Client: An arginine on a helix, with leucine and valine nearby and acidic residues beyond, marks the site on my target, an acyl carrier protein from Streptomycetaceae.

The target: MSQQTDLQSASLQESAVLVEVRAQTAKELGIDLDGVADDSVFKQLPGADSVRLLRIVAQIERVYEVEFEDEDIFDIQTPRQLAGLVLAQAGAEG

My starting nanobody: QVQLQESGGGLVQAGGSLRLSCAASGSKFIIREMGWYRQAPGKQREFVAISLGRRIIYAGSVKGRFTISRDNAKNTVYLQMNSLEPEDTAVYYCNVYLNGRDYWGQGTQVTVSA

Backbone model:
Amino acid sequence: MSQQTDLQSASLQESAVLVEVRAQTAKELGIDLDGVADDSVFKQLPGADSVRLLRIVAQIERVYEVEFEDEDIFDIQTPRQLAGLVLAQAGAEG
Amino acid sequence: QVQLQESGGGLVQAGGSLRLSCAASGSKFIIREMGWYRQAPGKQREFVAISLGRRIIYAGSVKGRFTISRDNAKNTVYLQMNSLEPEDTAVYYCNVYLNGRDYWGQGTQVTVSA
């Protein structure tokens, strides 16, 4: 019971981060959440530009109280990759 | 509700410098995102520089020549423009992003002569 619950909680935390990244992306770009998949390429989404992408990253930093290095952000192309940075940073800070 | 007042534009020779200022009023909160855009005749408004929290980004065409800074106590953003070129000629607009909305100033003309 306890080990299975812990694993489900870890999966939900990753899932929750992905949902939040997709939601912030959809909100910033003015598109439906269903238009933002876990592996969508940010730069190819409708309305994407460098300022809007910065705003998405900044909101995620604010929500999870993390600060990403500029070099790490430069390499991010997908919601899954951004969620990975959140999980890595939150674990290191935690 | 947020009002923006730009100043510092003018005519300058190529190689010269100008400093733009923009003060935001009407907000009781510190504004996290302030920046500058510009619009040349016959072109669309384009990004120049933005300050968002600790993060600053510049358009590639101005990086190394322009410097954005801000005074949070006054909700004021500055743009130091050095090594100006004729292609920098444009109306420069102050921008604030607050509560999901963009606010714009009326613009200040910068003209760089050869």

How do they meet?

Consultant: Every structure and binding effect here is predicted by computation, not measured. Numbering runs sequentially along each chain. That arginine, target R55, forms salt bridges with binder E33 and D102 and packs against binder L52 and Y97. The binder's CDR2 loop lies over target L54 and A58, and its own R54 and R55 reach target E67, E61 and D70.

Client: What about the candidate I50Y/R54L?

Consultant: It ranks about level with the start, so neither change stays. Binder Y50 still packs on target V51 and adds a hydrogen bond to target R55, while position 54 loses its salt bridge to target E67. Gains and losses may cancel.

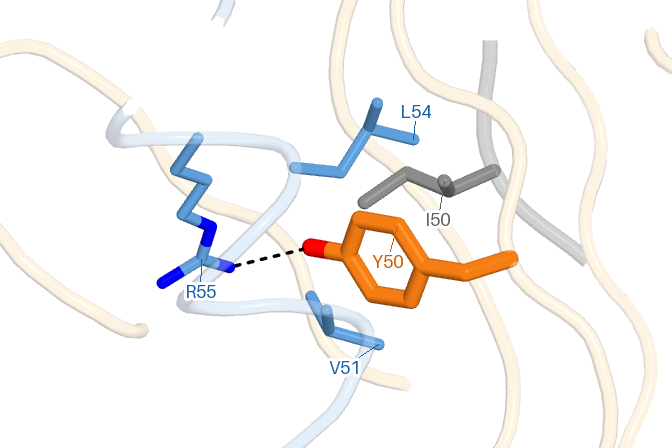
I50Y beside target V51, L54 and R55, with the old side chain gray, the new one orange and target residues blue. Each close-up shows one of several predicted models, with close polar atoms joined by dashes; a bond that most other predictions lack is treated as absent in the text.

Client: And R55H in the binder?

Consultant: Predicted affinity increases greatly, making this the best design so far. The arginine forms salt bridges with target E61 and D70 and a hydrogen bond to the F68 backbone. Histidine instead hydrogen-bonds to both acids and packs against target L54, E61 and I73. Its compact ring probably suits this partly acidic, partly greasy spot.

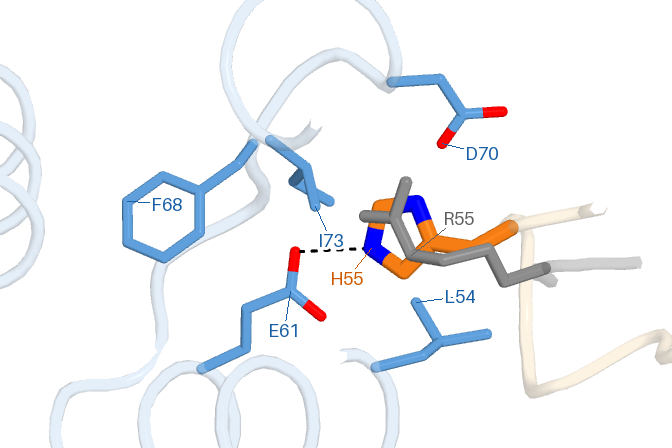
R55H among target L54, E61, F68, D70 and I73.

Client: Suppose we add R54H/I57L.

Consultant: That scores higher, and both changes carry forward. Binder H54 gives up arginine's salt bridges to target E67 and E69, but still packs on E67 and bonds to the F68 backbone. Binder L57 keeps the contacts with target S50 and V51, though not L54. Neither change can be credited separately.

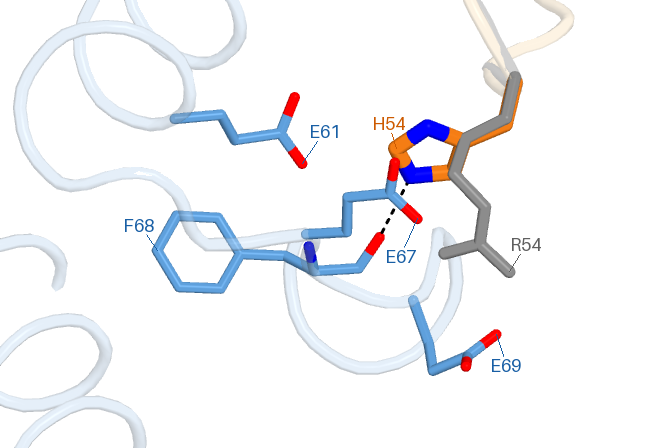
R54H near target E61, E67, F68 and E69.

Client: What does R32Y/H55K do?

Consultant: The modelled interaction gets much weaker. Binder Y32 escapes the like-charge pairing with target R62 but finds no steady contact. Binder K55 forms salt bridges with target E61 and D70, while binder H54 loses its backbone bond. Pairing opposite charges appears insufficient.

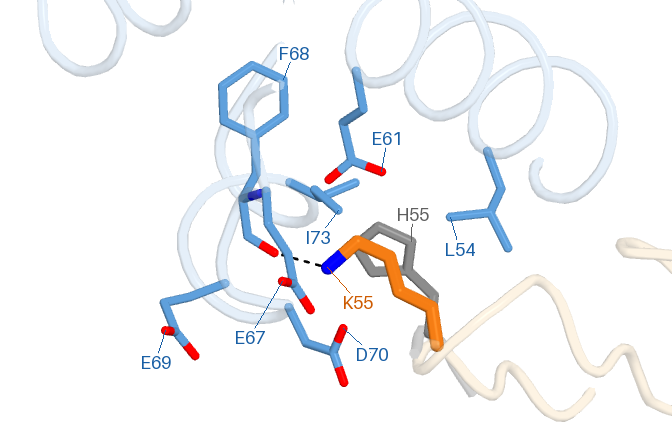
H55K among target L54, E61, E67, F68, E69, D70 and I73.

Client: And H55N?

Consultant: It ranks far below the best design so far. Asparagine keeps contact with target L54 and the hydrogen bond to E61, but loses D70. It may be too small to span the acids as the ring does.

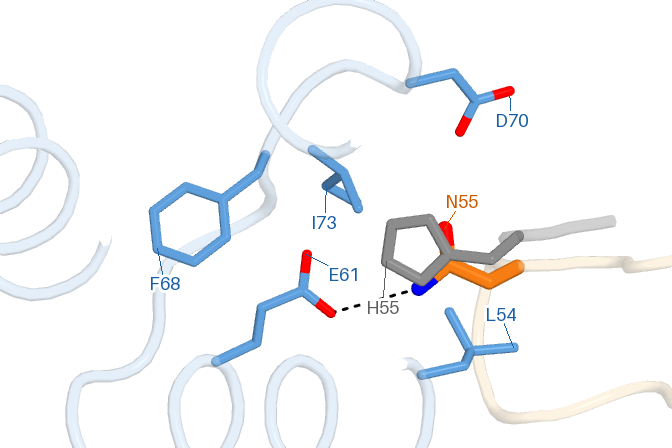
H55N among target L54, E61, F68, D70 and I73.

Client: How does L57E fare?

Consultant: Predicted affinity decreases. Leucine rests against target S50 and V51, whereas glutamate only grazes S50 and L54. A charge seems poorly suited to this largely nonpolar patch.

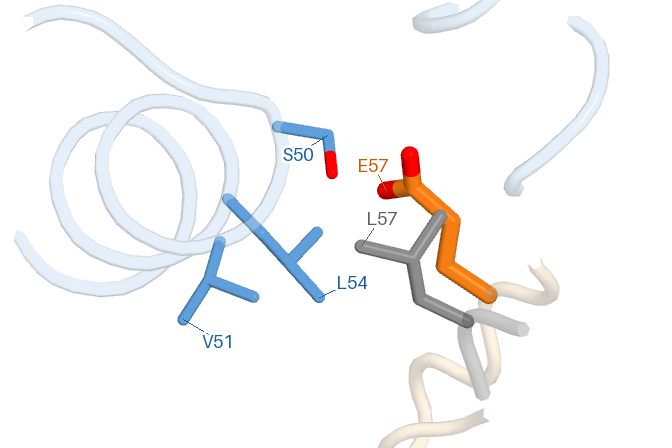
L57E beside target S50, V51 and L54.

Client: What about H54N/H55I?

Consultant: This candidate scores far lower. It has no reliable predicted arrangement, so its contacts cannot explain the result. Isoleucine's side chain cannot make histidine's hydrogen bonds to target E61 and D70, which may contribute.

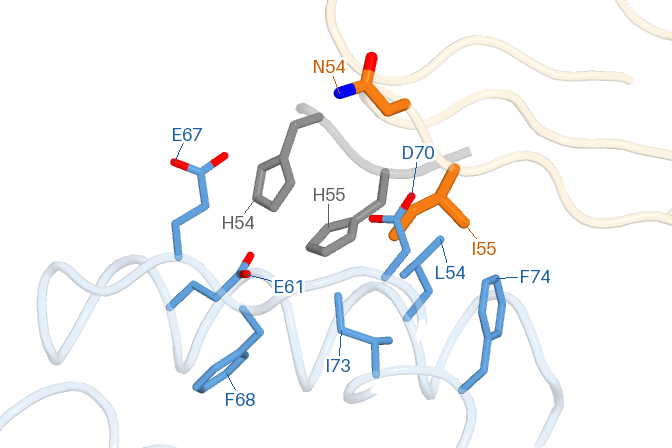
H54N/H55I with target L54, E61, E67, F68, D70, I73 and F74.

Client: And H54P?

Consultant: The ranking is essentially unchanged, and H54 stays. Proline still packs on target E67 but loses the hydrogen bond to the F68 backbone, suggesting that this bond is dispensable.

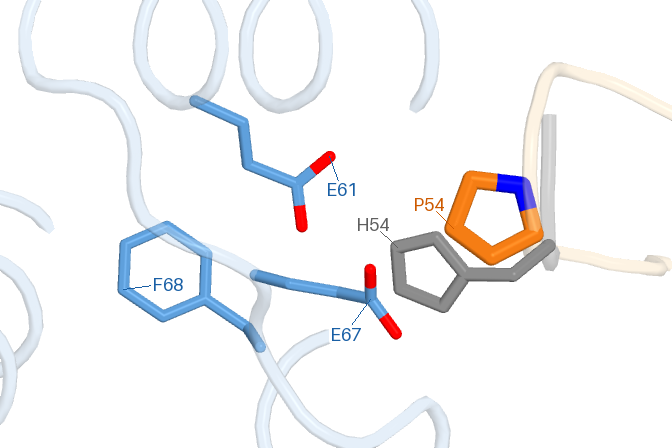
H54P near target E61, E67 and F68.

Client: What happens with H54R/H55R?

Consultant: Predicted affinity decreases sharply. Binder R55 regains its salt bridges to target E61 and D70, while binder R54 holds the F68 backbone but no longer packs on E67. Restoring the arginines undoes changes from both earlier improvements.

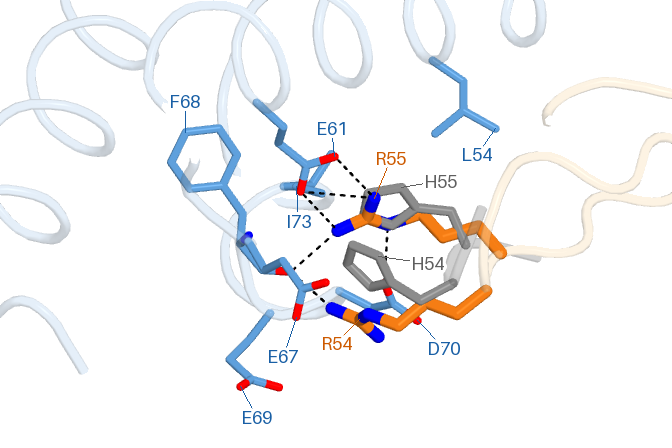
H54R/H55R with target L54, E61, E67, F68, E69, D70 and I73.

Client: And H55R/Y97V?

Consultant: It ranks much lower, and its placement on the target is too uncertain to read. It removes both the histidine between the target's acids and the tyrosine against target R55, so their effects cannot be separated.

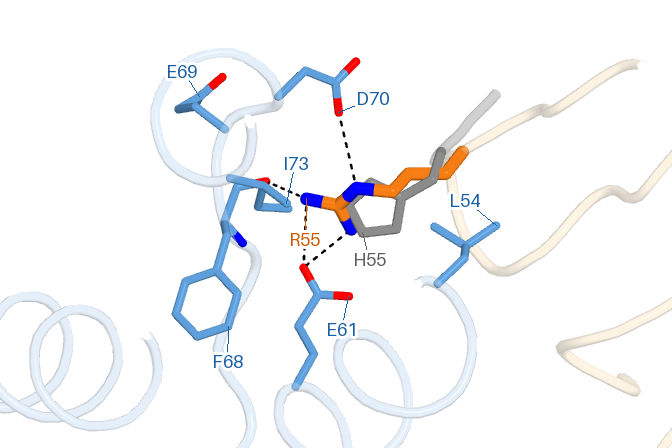
H55R among target L54, E61, F68, E69, D70 and I73.

Client: What about H55K alone?

Consultant: The modelled interaction becomes far weaker. Lysine packs on target L54 and forms a salt bridge with E61, but misses D70. This change is thus enough for a large loss without R32Y, perhaps because a flexible chain fills the spot less well than histidine.

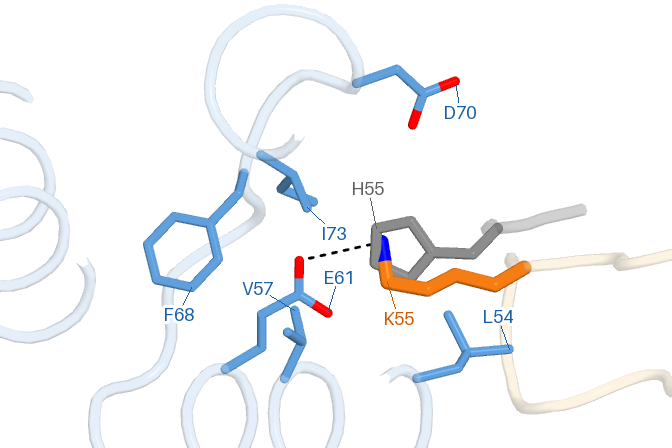
H55K among target L54, V57, E61, F68, D70 and I73.

Client: How about L52D/Y97N?

Consultant: That scores far below the best design so far. Binder L52 packs on target L54, R55 and A58, and binder Y97 on R55; their smaller, polar replacements only brush the surface. Lost packing is the likely cause.

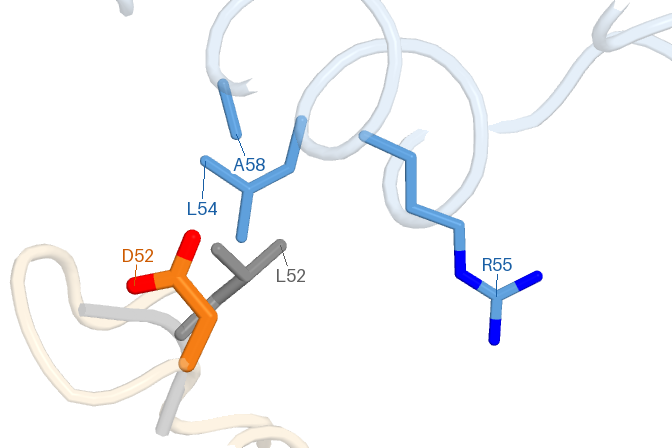
L52D beside target L54, R55 and A58.

Client: And H55Y?

Consultant: It ranks lower, though the drop is less than with asparagine or lysine. Tyrosine packs more widely, reaching target V57 and I73, and keeps the hydrogen bond to E61 but not to D70. A ring seems useful, yet extra packing apparently cannot replace histidine's fit.

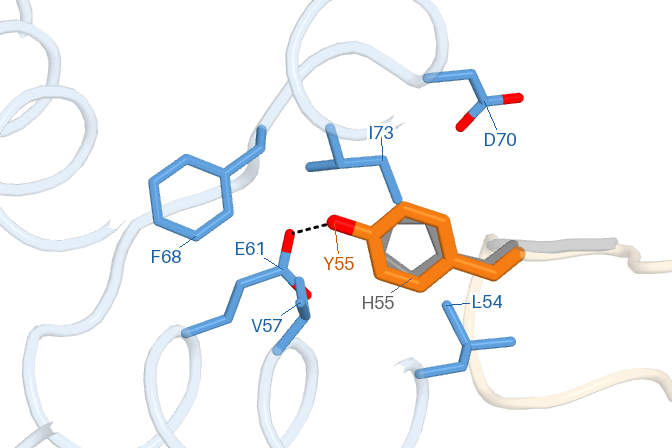
H55Y among target L54, V57, E61, F68, D70 and I73.

Client: What does G53D/I56T do?

Consultant: Predicted affinity increases, and this becomes the best design so far. Where isoleucine scarcely reaches target D70, binder T56 hydrogen-bonds to it through the backbone. Binder D53, replacing a glycine with no steady contact, sits near the like charge of target E61. The new bond may outweigh that repulsion, but neither change is isolated.

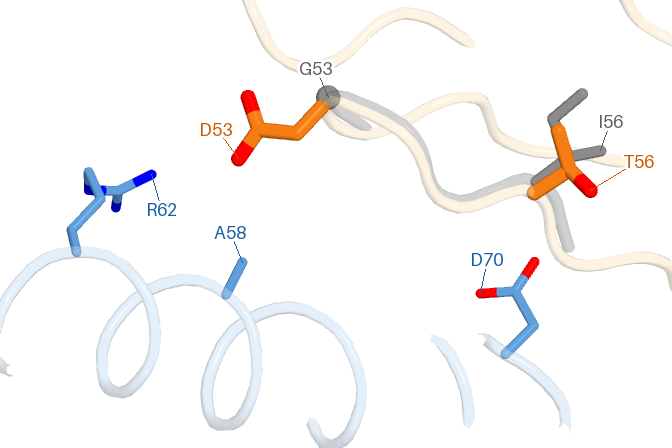
G53D/I56T near target A58, R62 and D70.

Client: And L52Y?

Consultant: The modelled interaction gets much weaker. Tyrosine keeps leucine's packing on target L54, R55 and A58 and adds a hydrogen bond to R62, so the contacts do not explain the loss. The ring may be too bulky here.

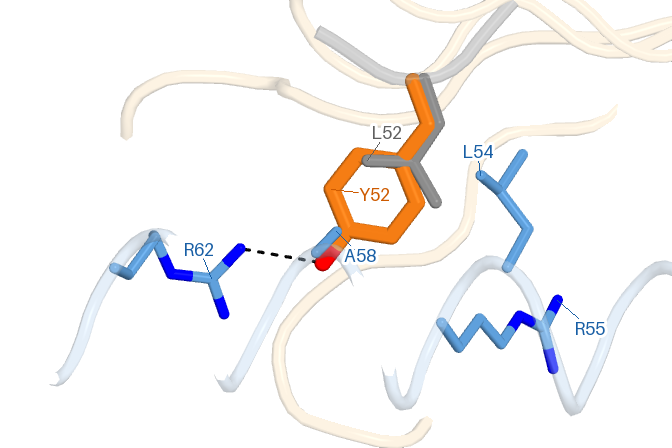
L52Y beside target L54, R55, A58 and R62.

Client: What about L52A/D53I?

Consultant: It scores far lower. Binder A52 hardly reaches target L54, I53 has no steady partner, and binder H54 loses its bonds to target E61 and F68 while gaining one to E67. Losing leucine's packing plausibly matters, though the changes come together.

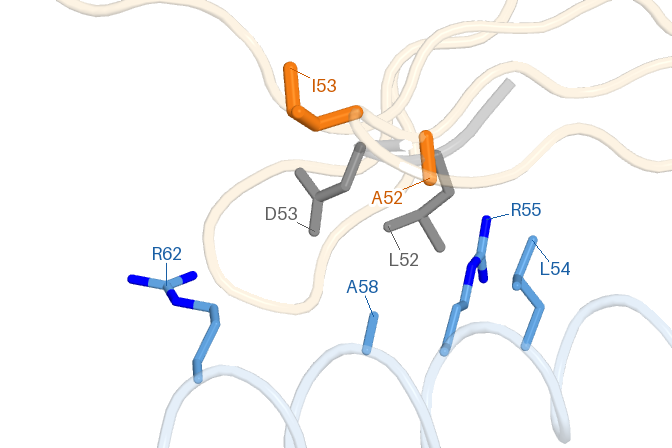
L52A/D53I near target L54, R55, A58 and R62.

Client: Which design is best overall?

Consultant: The one carrying G53D/R54H/R55H/I56T/I57L, which ranks far above the start and has a confidently predicted interface.

Its sequence: QVQLQESGGGLVQAGGSLRLSCAASGSKFIIREMGWYRQAPGKQREFVAISLDHHTLYAGSVKGRFTISRDNAKNTVYLQMNSLEPEDTAVYYCNVYLNGRDYWGQGTQVTVSA

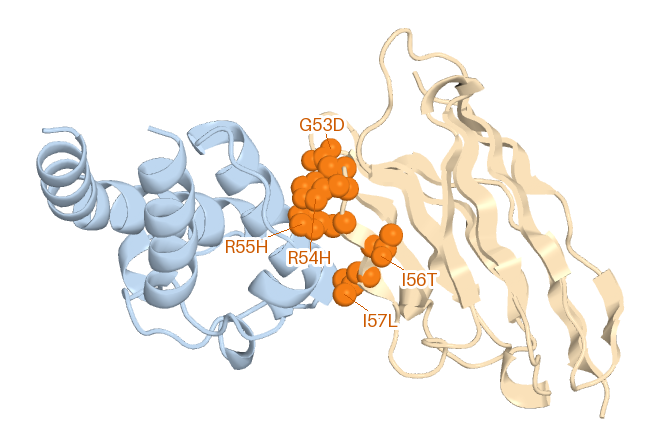
The final complex, with the target pale blue, the binder pale orange and side chains changed from the start as orange spheres.

Client: So what does this target want from a binder?

Consultant: The predictions most clearly favor histidine at binder position 55, hydrogen-bonding to target E61 and D70 while packing on L54. They also favor leucine at binder 52 against target L54, R55 and A58, and a nonpolar side chain at binder 57 over target S50 and V51. Binder 54 is more tolerant, accepting histidine or proline against target E67, and binder D53 and T56 are favored as a pair.

Around target R55, the best design retains binder E33, D102 and Y97, although none is changed alone. The predictions argue against arginine, lysine, asparagine or tyrosine at binder 55, glutamate at 57, and tyrosine or probably anything small at 52. Despite this target's acidic patch, they favor close fit over added positive charge.